Side-chain changes in a minibinder against a cyanobacterial nickel insertion protein

A histidine stood out at this site on the nickel insertion protein from Cyanophyceae. It lay on a strand, among nonpolar side chains, with a ring that offered both a packing surface and a hydrogen-bonding partner. All structures and binding changes described here were computed, not measured at the bench.

Target sequence: MLKIVSQPYAVQSPQQLEVVAVLETQVDDLSPQVVAYVMEQLLHHGALDVFTQAVGMKKSRTGLLLTAICPSDRAQICEQVLFRETTTLGIRHRLQERTILPREIRWVDTEYGRARVKITQRSDIYTVHPEYEDCAQLARQHQVPLLQIQRAVQSAGEGLIAI

Starting binder sequence: GEEEIIERFESLVEKFKEALGDPEFGALMDRFLKEVKEDEENFWDNARNLVRLFIYAIYMNGVNPEEVRKEFEEFKAFYEEEEAKAQ

Modelled complex:
């Protein structure tokens, strides 16, 4: 006899209060290659997102506003990366609240090996997102197209979702 | 357990608020403390967020009363041990 377990209060996703640090600085004298390197280093050190915006600066110069969003406990190392790898003399920082969907990371097994999936609850629907780097590694290892790995990992992850 | 963590959070929040003198940061810490105390289902997520705020205050805001830093470092070691047990 199959027993359905109900959790009357378990599906509520209470307010998902999260705070991130936002680091901002303007630069007007870095090559595109240096900017790309800085963005890569910030992500490596835990930034959640990094982007640039073209801005007008003093004396009619065009510069870039570089923005890094990171967990608040990664703000110091991201600031150090910015001071080390750019010409900036100052970095602005602030905390910013955000609302996020409930999510978890699970390992799944496929014919190509193990990979992680991110399972996100959207209202009463779950979505499965293969972890890109895991899938890319498996694709290189097995010499199979990334899309094929992602489909296998997606399918395995969907098998974890309870009905 | 969680009750001792909450008591130590309460003490640390008051000390950080006094050391920082920043009403907006203080209010943010109060909000996370409230969530830690009231949302048992997400206790460890809320607690982690509050610990992250303490870390930010120490390293990014430049306020460093030695006694507050020492108390936080002792708490952080205790907190990490308790979090690992809960896994």
């Amino acid at each position: 006899m199959l027993k359905i377990v109900s959790q009357p209060y378990a599906v509520q996703s209470p307010q998902q209060l999260e705070v991130v640090a936002v680091l901002e600085t303007q630069v007007d004298d870095l090559s595109p290659q240096v900017v790309a390197y800085v963005m890569e280093q910030l992500l490596h050190h835990g930034a959640l997102d990094v982007f640039t915006q073209a801005v007008g600066m003093k004396k009619s110069r065009t510069g870039l506003l570089l923005t890094a969003i990171c967990p608040s406990d990664r703000a110091q190392i991201c600031e150090q990366v910015l001071f080390r790898e750019t010409t900036t003399l100052g970095i602005r920082h602030r905390l910013q609240e955000r609302t996020i969907l409930p999510r978890e990371i699970r390992w799944v097994d496929t014919e190509y090996g193990r990979a992680r999936v991110k399972i996100t609850q959207r209202s009463d629907i779950y979505t499965v997102h293969p972890e890109y780097e895991d899938c890319a590694q498996l694709a290189r290892q097995h010499q199979v197209p990334l899309l094929q790995i992602q489909r296998a990992v997606q399918s395995a992850g969907e098998g974890l979702i309870a009905i | 357990g969680e009750e001792e963590i909450i008591e130590r959070f309460e003490s640390l929040v008051e000390k950080f608020k006094e050391a920082l003198g920043d009403p907006e940061f203080g209010a943010l810490m109060d909000r996370f403390l409230k969530e830690v105390k009231e949302d048992e289902e997400n206790f460890w997520d809320n607690a982690r967020n509050l610990v992250r705020l303490f870390i930010y205050a120490i390293y990014m805001n430049g306020v460093n009363p030695e006694e507050v830093r020492k108390e936080f470092e002792e708490f952080k070691a205790f907190y990490e041990e308790e979090e690992a047990k809960a896994q």

The 87-residue binder met the target with its second and third helices. From helix 2, Phe25, Leu28 and Phe32 covered a strand patch formed by target Leu17, Val19 and Leu95, while Arg31 paired with target Glu97. From helix 3, Tyr56 and Met60 met the histidine, His93, and Arg52, Ile55 and Tyr59 faced a target helix bearing Asp73 and Gln76. Each variant carried changes to the binder and was compared with the template, meaning the best design so far.

With Leu28→Tyr + Asn49→His, predicted affinity decreased sharply, and the starting design remained the template. Leu28 had rested against target Val19, Leu95 and Glu97, while Asn49, on helix 3, had hydrogen-bonded to the backbone of target Leu17. The variant could not be placed reliably, so its contacts were unknown. A bulky phenol may have fitted poorly in the leucine's space, but the histidine could also have contributed.

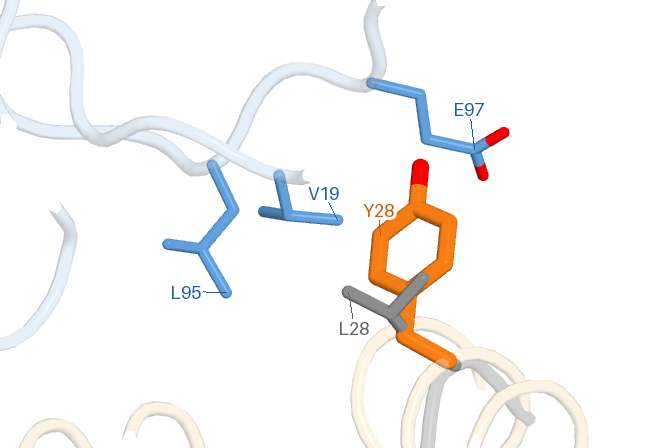
Leu28→Tyr overlaid on the template's pose, with the old side chain gray, the new one orange, and target Val19, Leu95 and Glu97 blue. Only one of the repeated predictions is pictured each time, with dashes for its possible hydrogen bonds; some don't hold up in repeat predictions, and the text doesn't count them.

The variant Phe32→Val + Asp45→Phe was predicted to bind more tightly and became the template. Asp45, on helix 3, had lacked a steady partner, whereas the new ring lay against target Gln16, Leu17, Glu18 and Ile100. Val32 gave up target Leu17 and only grazed Val19, and binder Arg52 lost a backbone hydrogen bond to target Ser72. The added aromatic packing plausibly outweighed those losses.

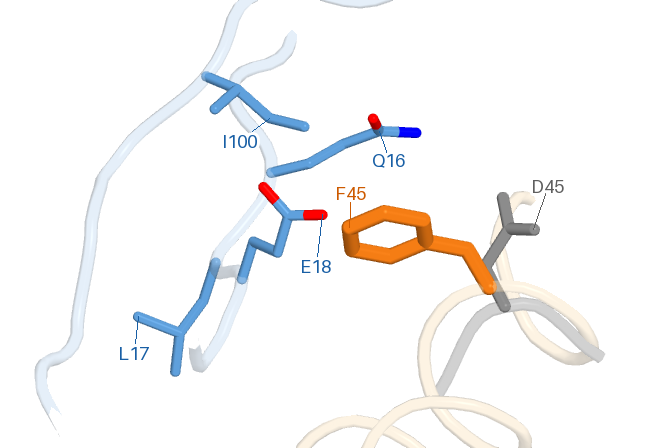
Asp45→Phe beside target Gln16, Leu17, Glu18 and Ile100.

For Phe45→Ala + Arg52→Gly, the predicted effect was positive, and both changes were carried forward. Ala45 merely brushed target Gln16. Arg52 had packed against target Pro71 and formed a salt bridge with Asp73, while glycine hardly reached Ser72 and Asp73. Binder Tyr56, however, exchanged its contact with target Ser72 for packing on His93 and a hydrogen bond to the Arg94 backbone. Removing the long arginine may have let helix 3 settle more favorably.

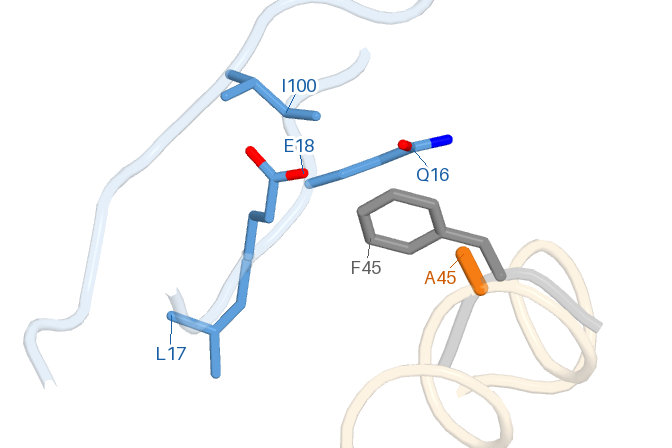
Phe45→Ala with target Gln16, Leu17, Glu18 and Ile100.

Leu28→Lys + Tyr56→Asn was predicted to be strongly deleterious and was set aside. In the template, Tyr56 had nestled among target Ala21, Ala75, His93 and Leu95 while hydrogen-bonding to the histidine. No dependable complex emerged for the variant. Asparagine was probably too short to replace the ring, and lysine brought a charge to the largely nonpolar surface beneath position 28.

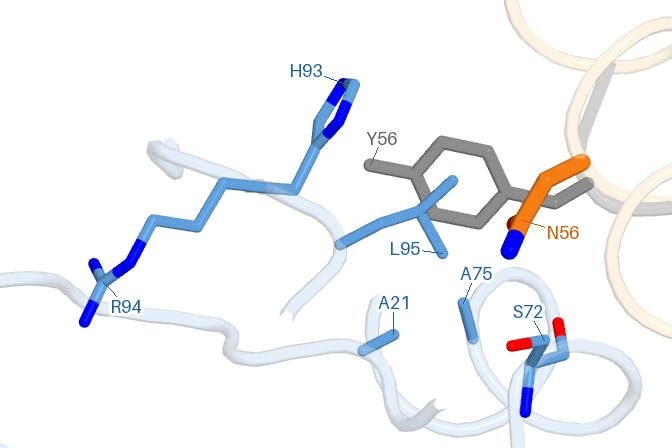
Tyr56→Asn overlaid on the template's pose, among target Ala21, Ala75, His93 and Leu95.

The variant Leu28→Ala + Asn42→Ser was predicted to bind far more weakly, so the template stood. Asn42, in a binder loop, had touched target Gln16, and the variant's own placement was uncertain. Alanine would have covered much less of target Val19 and Leu95 than leucine did. Larger, charged and smaller replacements had now all accompanied steep declines, suggesting a need for leucine's shape, although none was tested alone.

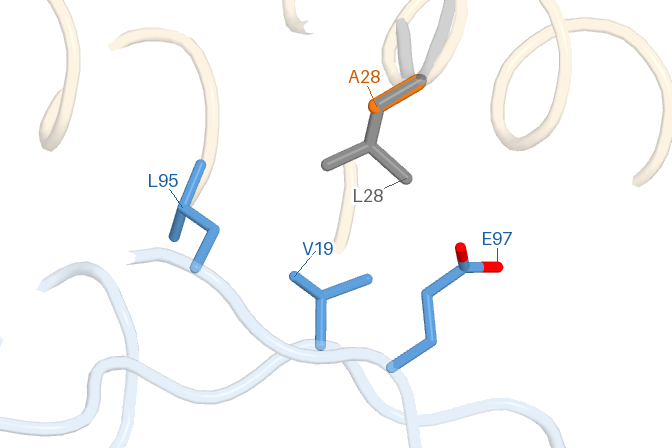
Leu28→Ala superposed on the template's pose, near target Val19, Leu95 and Glu97.

Met60→Tyr + Glu81→Lys was predicted to be neutral and was not kept. Met60 had lain against target Ala75, Gln76, Glu79 and His93. Tyrosine lost Gln76 but hydrogen-bonded to Glu79, as did binder Tyr59. Meanwhile, binder Tyr56 lost its packing on target His93 and its bond to Arg94, so gains and losses may have cancelled. Position 81, on helix 4, made no lasting target contact with either charge.

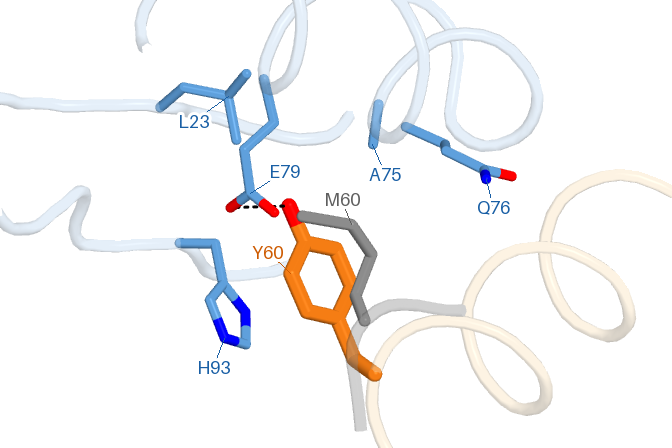
Met60→Tyr with target Ala75, Gln76, Glu79 and His93.

After Arg31→Lys + Ala57→Gly, predicted affinity was about the same, and the template was retained. Lysine preserved the salt bridge to target Glu97 and added packing against that residue and Leu17, suggesting that either positive side chain could serve. Position 57, on helix 3, had no steady target partner before or after.

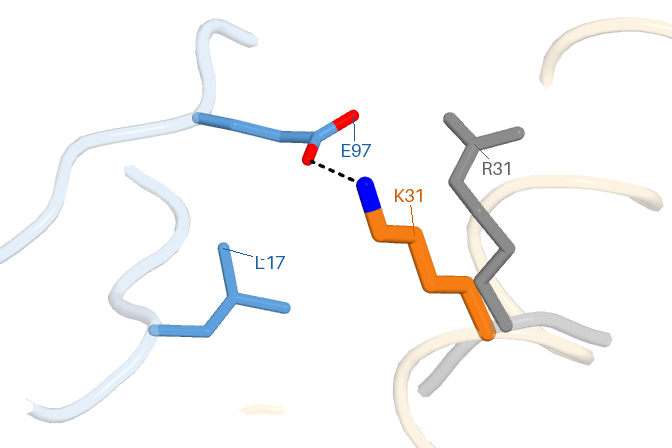
Arg31→Lys next to target Leu17 and Glu97.

With Phe25→Gln + Tyr56→Val, the design was predicted to bind much worse, and neither change was adopted. Phe25 and Tyr56 had both leaned on target Leu95, and no trustworthy bound arrangement was found without them. Glutamine was a polar substitute for a nonpolar ring, while valine lacked tyrosine's reach and its hydroxyl for target His93. Either loss could have mattered.

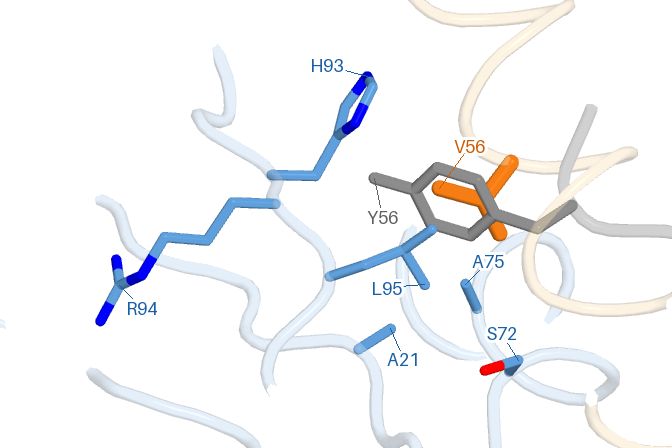
Tyr56→Val superposed on the template's pose, among target Ala21, Ala75, His93 and Leu95.

The predicted effect of Arg31→Phe + Gly52→Arg was strongly negative, leaving the template in place. Phe31 touched target Leu17 but could not pair with Glu97. Arg52 recovered its salt bridge to target Asp73, yet binder Asn49 and Tyr56 lost their hydrogen bonds to the target backbone at Val19 and Arg94, respectively. This fitted the idea that arginine shifted helix 3 unfavorably, though the missing charge at position 31 offered another explanation.

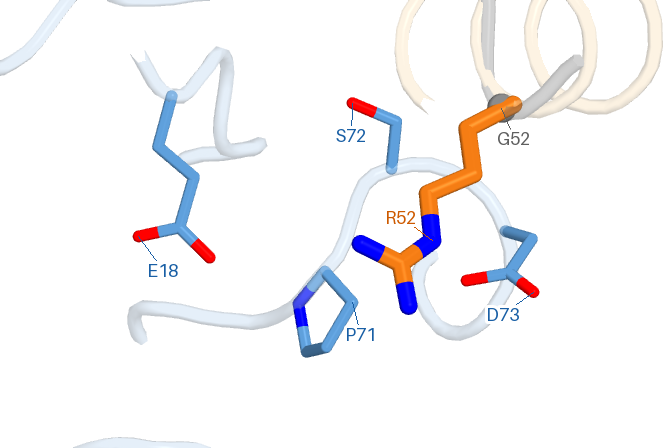
Gly52→Arg beside target Glu18, Pro71, Ser72 and Asp73.

Glu7→Arg + Tyr59→Asp greatly decreased predicted affinity and was dropped. Glu7, on helix 1, had made no regular contact, whereas Tyr59 had rested on target Gln76. The variant's position on the target was unresolved. Aspartate would have removed the ring and put a negative charge near target Glu79, making it the likelier cause, though an indirect effect from helix 1 remained possible.

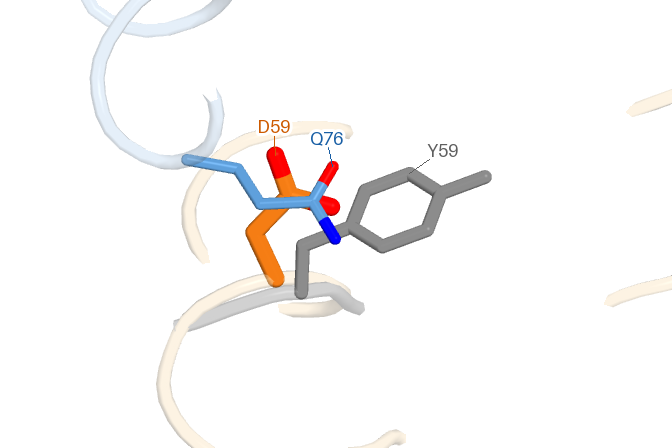
Tyr59→Asp overlaid on the template's pose, next to target Gln76.

The variant Gly52→Leu + Met60→Gln was predicted to bind much more weakly, and the template was unchanged. Its contacts could not be assigned with confidence. Leucine may have crowded target Ser72 and Asp73, where glycine had left room. Glutamine, although similar in length to methionine, would have pressed a polar amide against target Ala75 and His93 in place of a nonpolar tip.

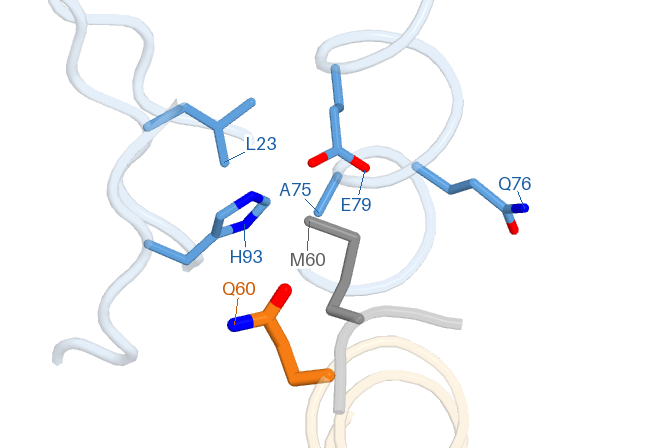
Met60→Gln among target Ala75, Gln76, Glu79 and His93.

For Asn49→Met + Tyr59→Gln, the predicted effect was neutral, and neither change was carried forward. Asn49 had hydrogen-bonded to the backbone of target Leu17 and Val19, and methionine instead packed along Leu17, Glu18 and Val19. Gln59 maintained the contact with target Gln76. Packing could apparently stand in for hydrogen bonding at position 49, and position 59 did not seem to require a ring.

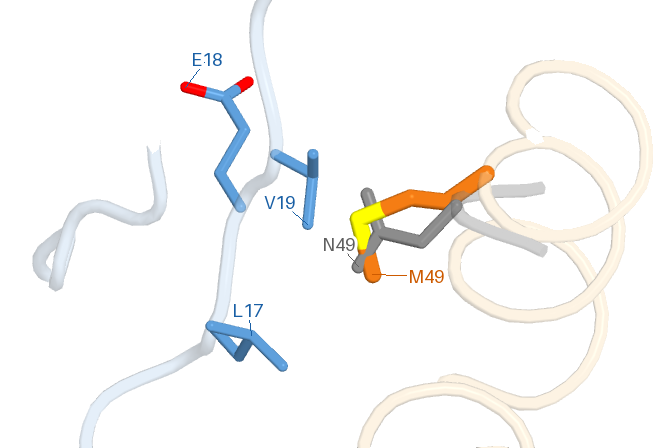
Asn49→Met alongside target Leu17, Glu18 and Val19.

Gly52→Gln + Leu53→His was predicted to be highly deleterious and was discarded. Leu53, on helix 3, had shared target Val19 and Leu95 with binder Leu28. The variant gave no reliable binding geometry. A polar imidazole probably suited that greasy patch poorly, and glutamine added bulk at position 52, but the two effects could not be separated.

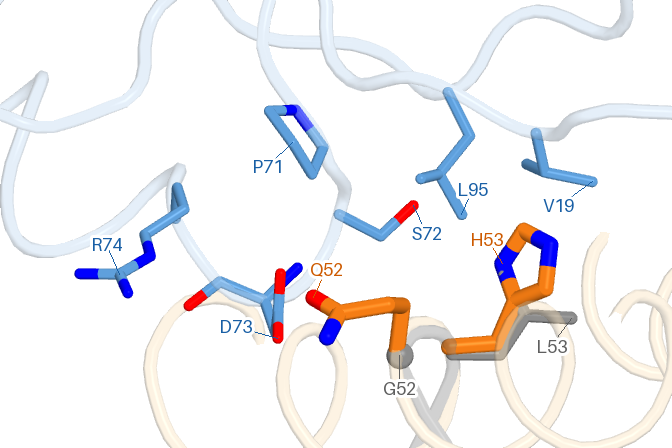
Gly52→Gln + Leu53→His overlaid on the template's pose, near target Val19, Ser72, Asp73 and Leu95.

With Glu35→Arg + Ala45→Phe, predicted affinity increased, and the variant became the template. Glu35, on helix 2, had held no steady contact, whereas arginine lay against target Leu17 and joined binder Arg31 in pairing with target Glu97. Phe45 again covered target Gln16, Leu17, Glu18 and Ile100. Together, these gains apparently outweighed the loss of hydrogen bonds from binder Asn49 and Tyr56 to the target backbone at Leu17 and Arg94. They also suggested that the earlier gain with Ala45 had owed more to Gly52.

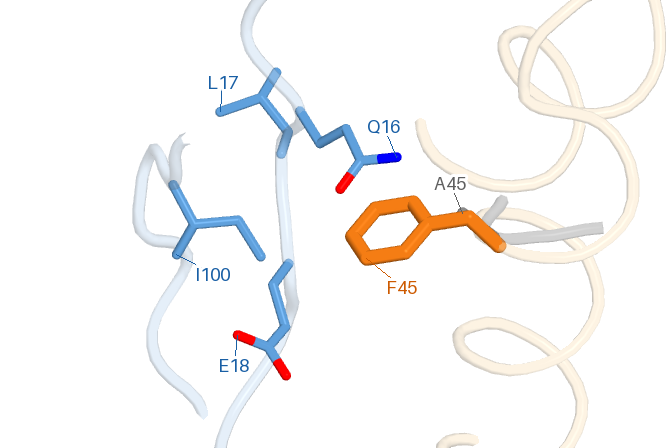
Ala45→Phe beside target Gln16, Leu17, Glu18 and Ile100.

The variant Phe45→Met + Met60→Tyr was predicted to bind worse and was not adopted. Met45 reached only target Gln16. Tyr60 and Tyr59 again hydrogen-bonded to target Glu79, while binder Tyr56 again lost its packing on target His93. Since Tyr60 had earlier appeared in a neutral variant, reduced coverage at position 45 was the more plausible cause.

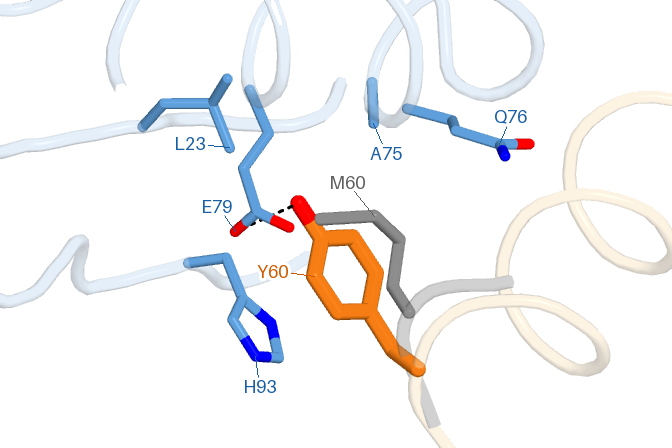
Met60→Tyr near target Ala75, Gln76, Glu79 and His93.

The best design overall differed from the start by Phe32→Val + Glu35→Arg + Asp45→Phe + Arg52→Gly. It was predicted to bind far more tightly than the starting binder, and its interface was modelled with confidence.

Final binder sequence: GEEEIIERFESLVEKFKEALGDPEFGALMDRVLKRVKEDEENFWFNARNLVGLFIYAIYMNGVNPEEVRKEFEEFKAFYEEEEAKAQ

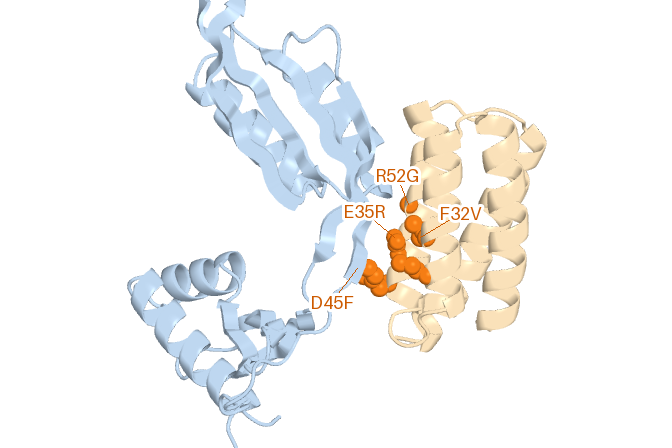
The whole final complex, with the target pale blue, the binder pale orange and the side chains that differ from the start as orange spheres.

Because changes came in pairs, preferences at single positions remained inferences. The predictions favored a nonpolar core of binder Phe25, Leu28 and Leu53 over the target's Val19 and Leu95 patch, with Tyr56 packing against and hydrogen-bonding to target His93. Around that core, they favored phenylalanine at binder position 45, positive side chains at 31 and 35 facing target Glu97, and glycine at 52. Methionine or tyrosine served at 60, asparagine or methionine at 49, and tyrosine or glutamine at 59. They argued against resizing Leu28, shrinking Tyr56, putting polar groups in the nonpolar core, adding bulk at 52, and placing aspartate at 59 or glutamine at 60.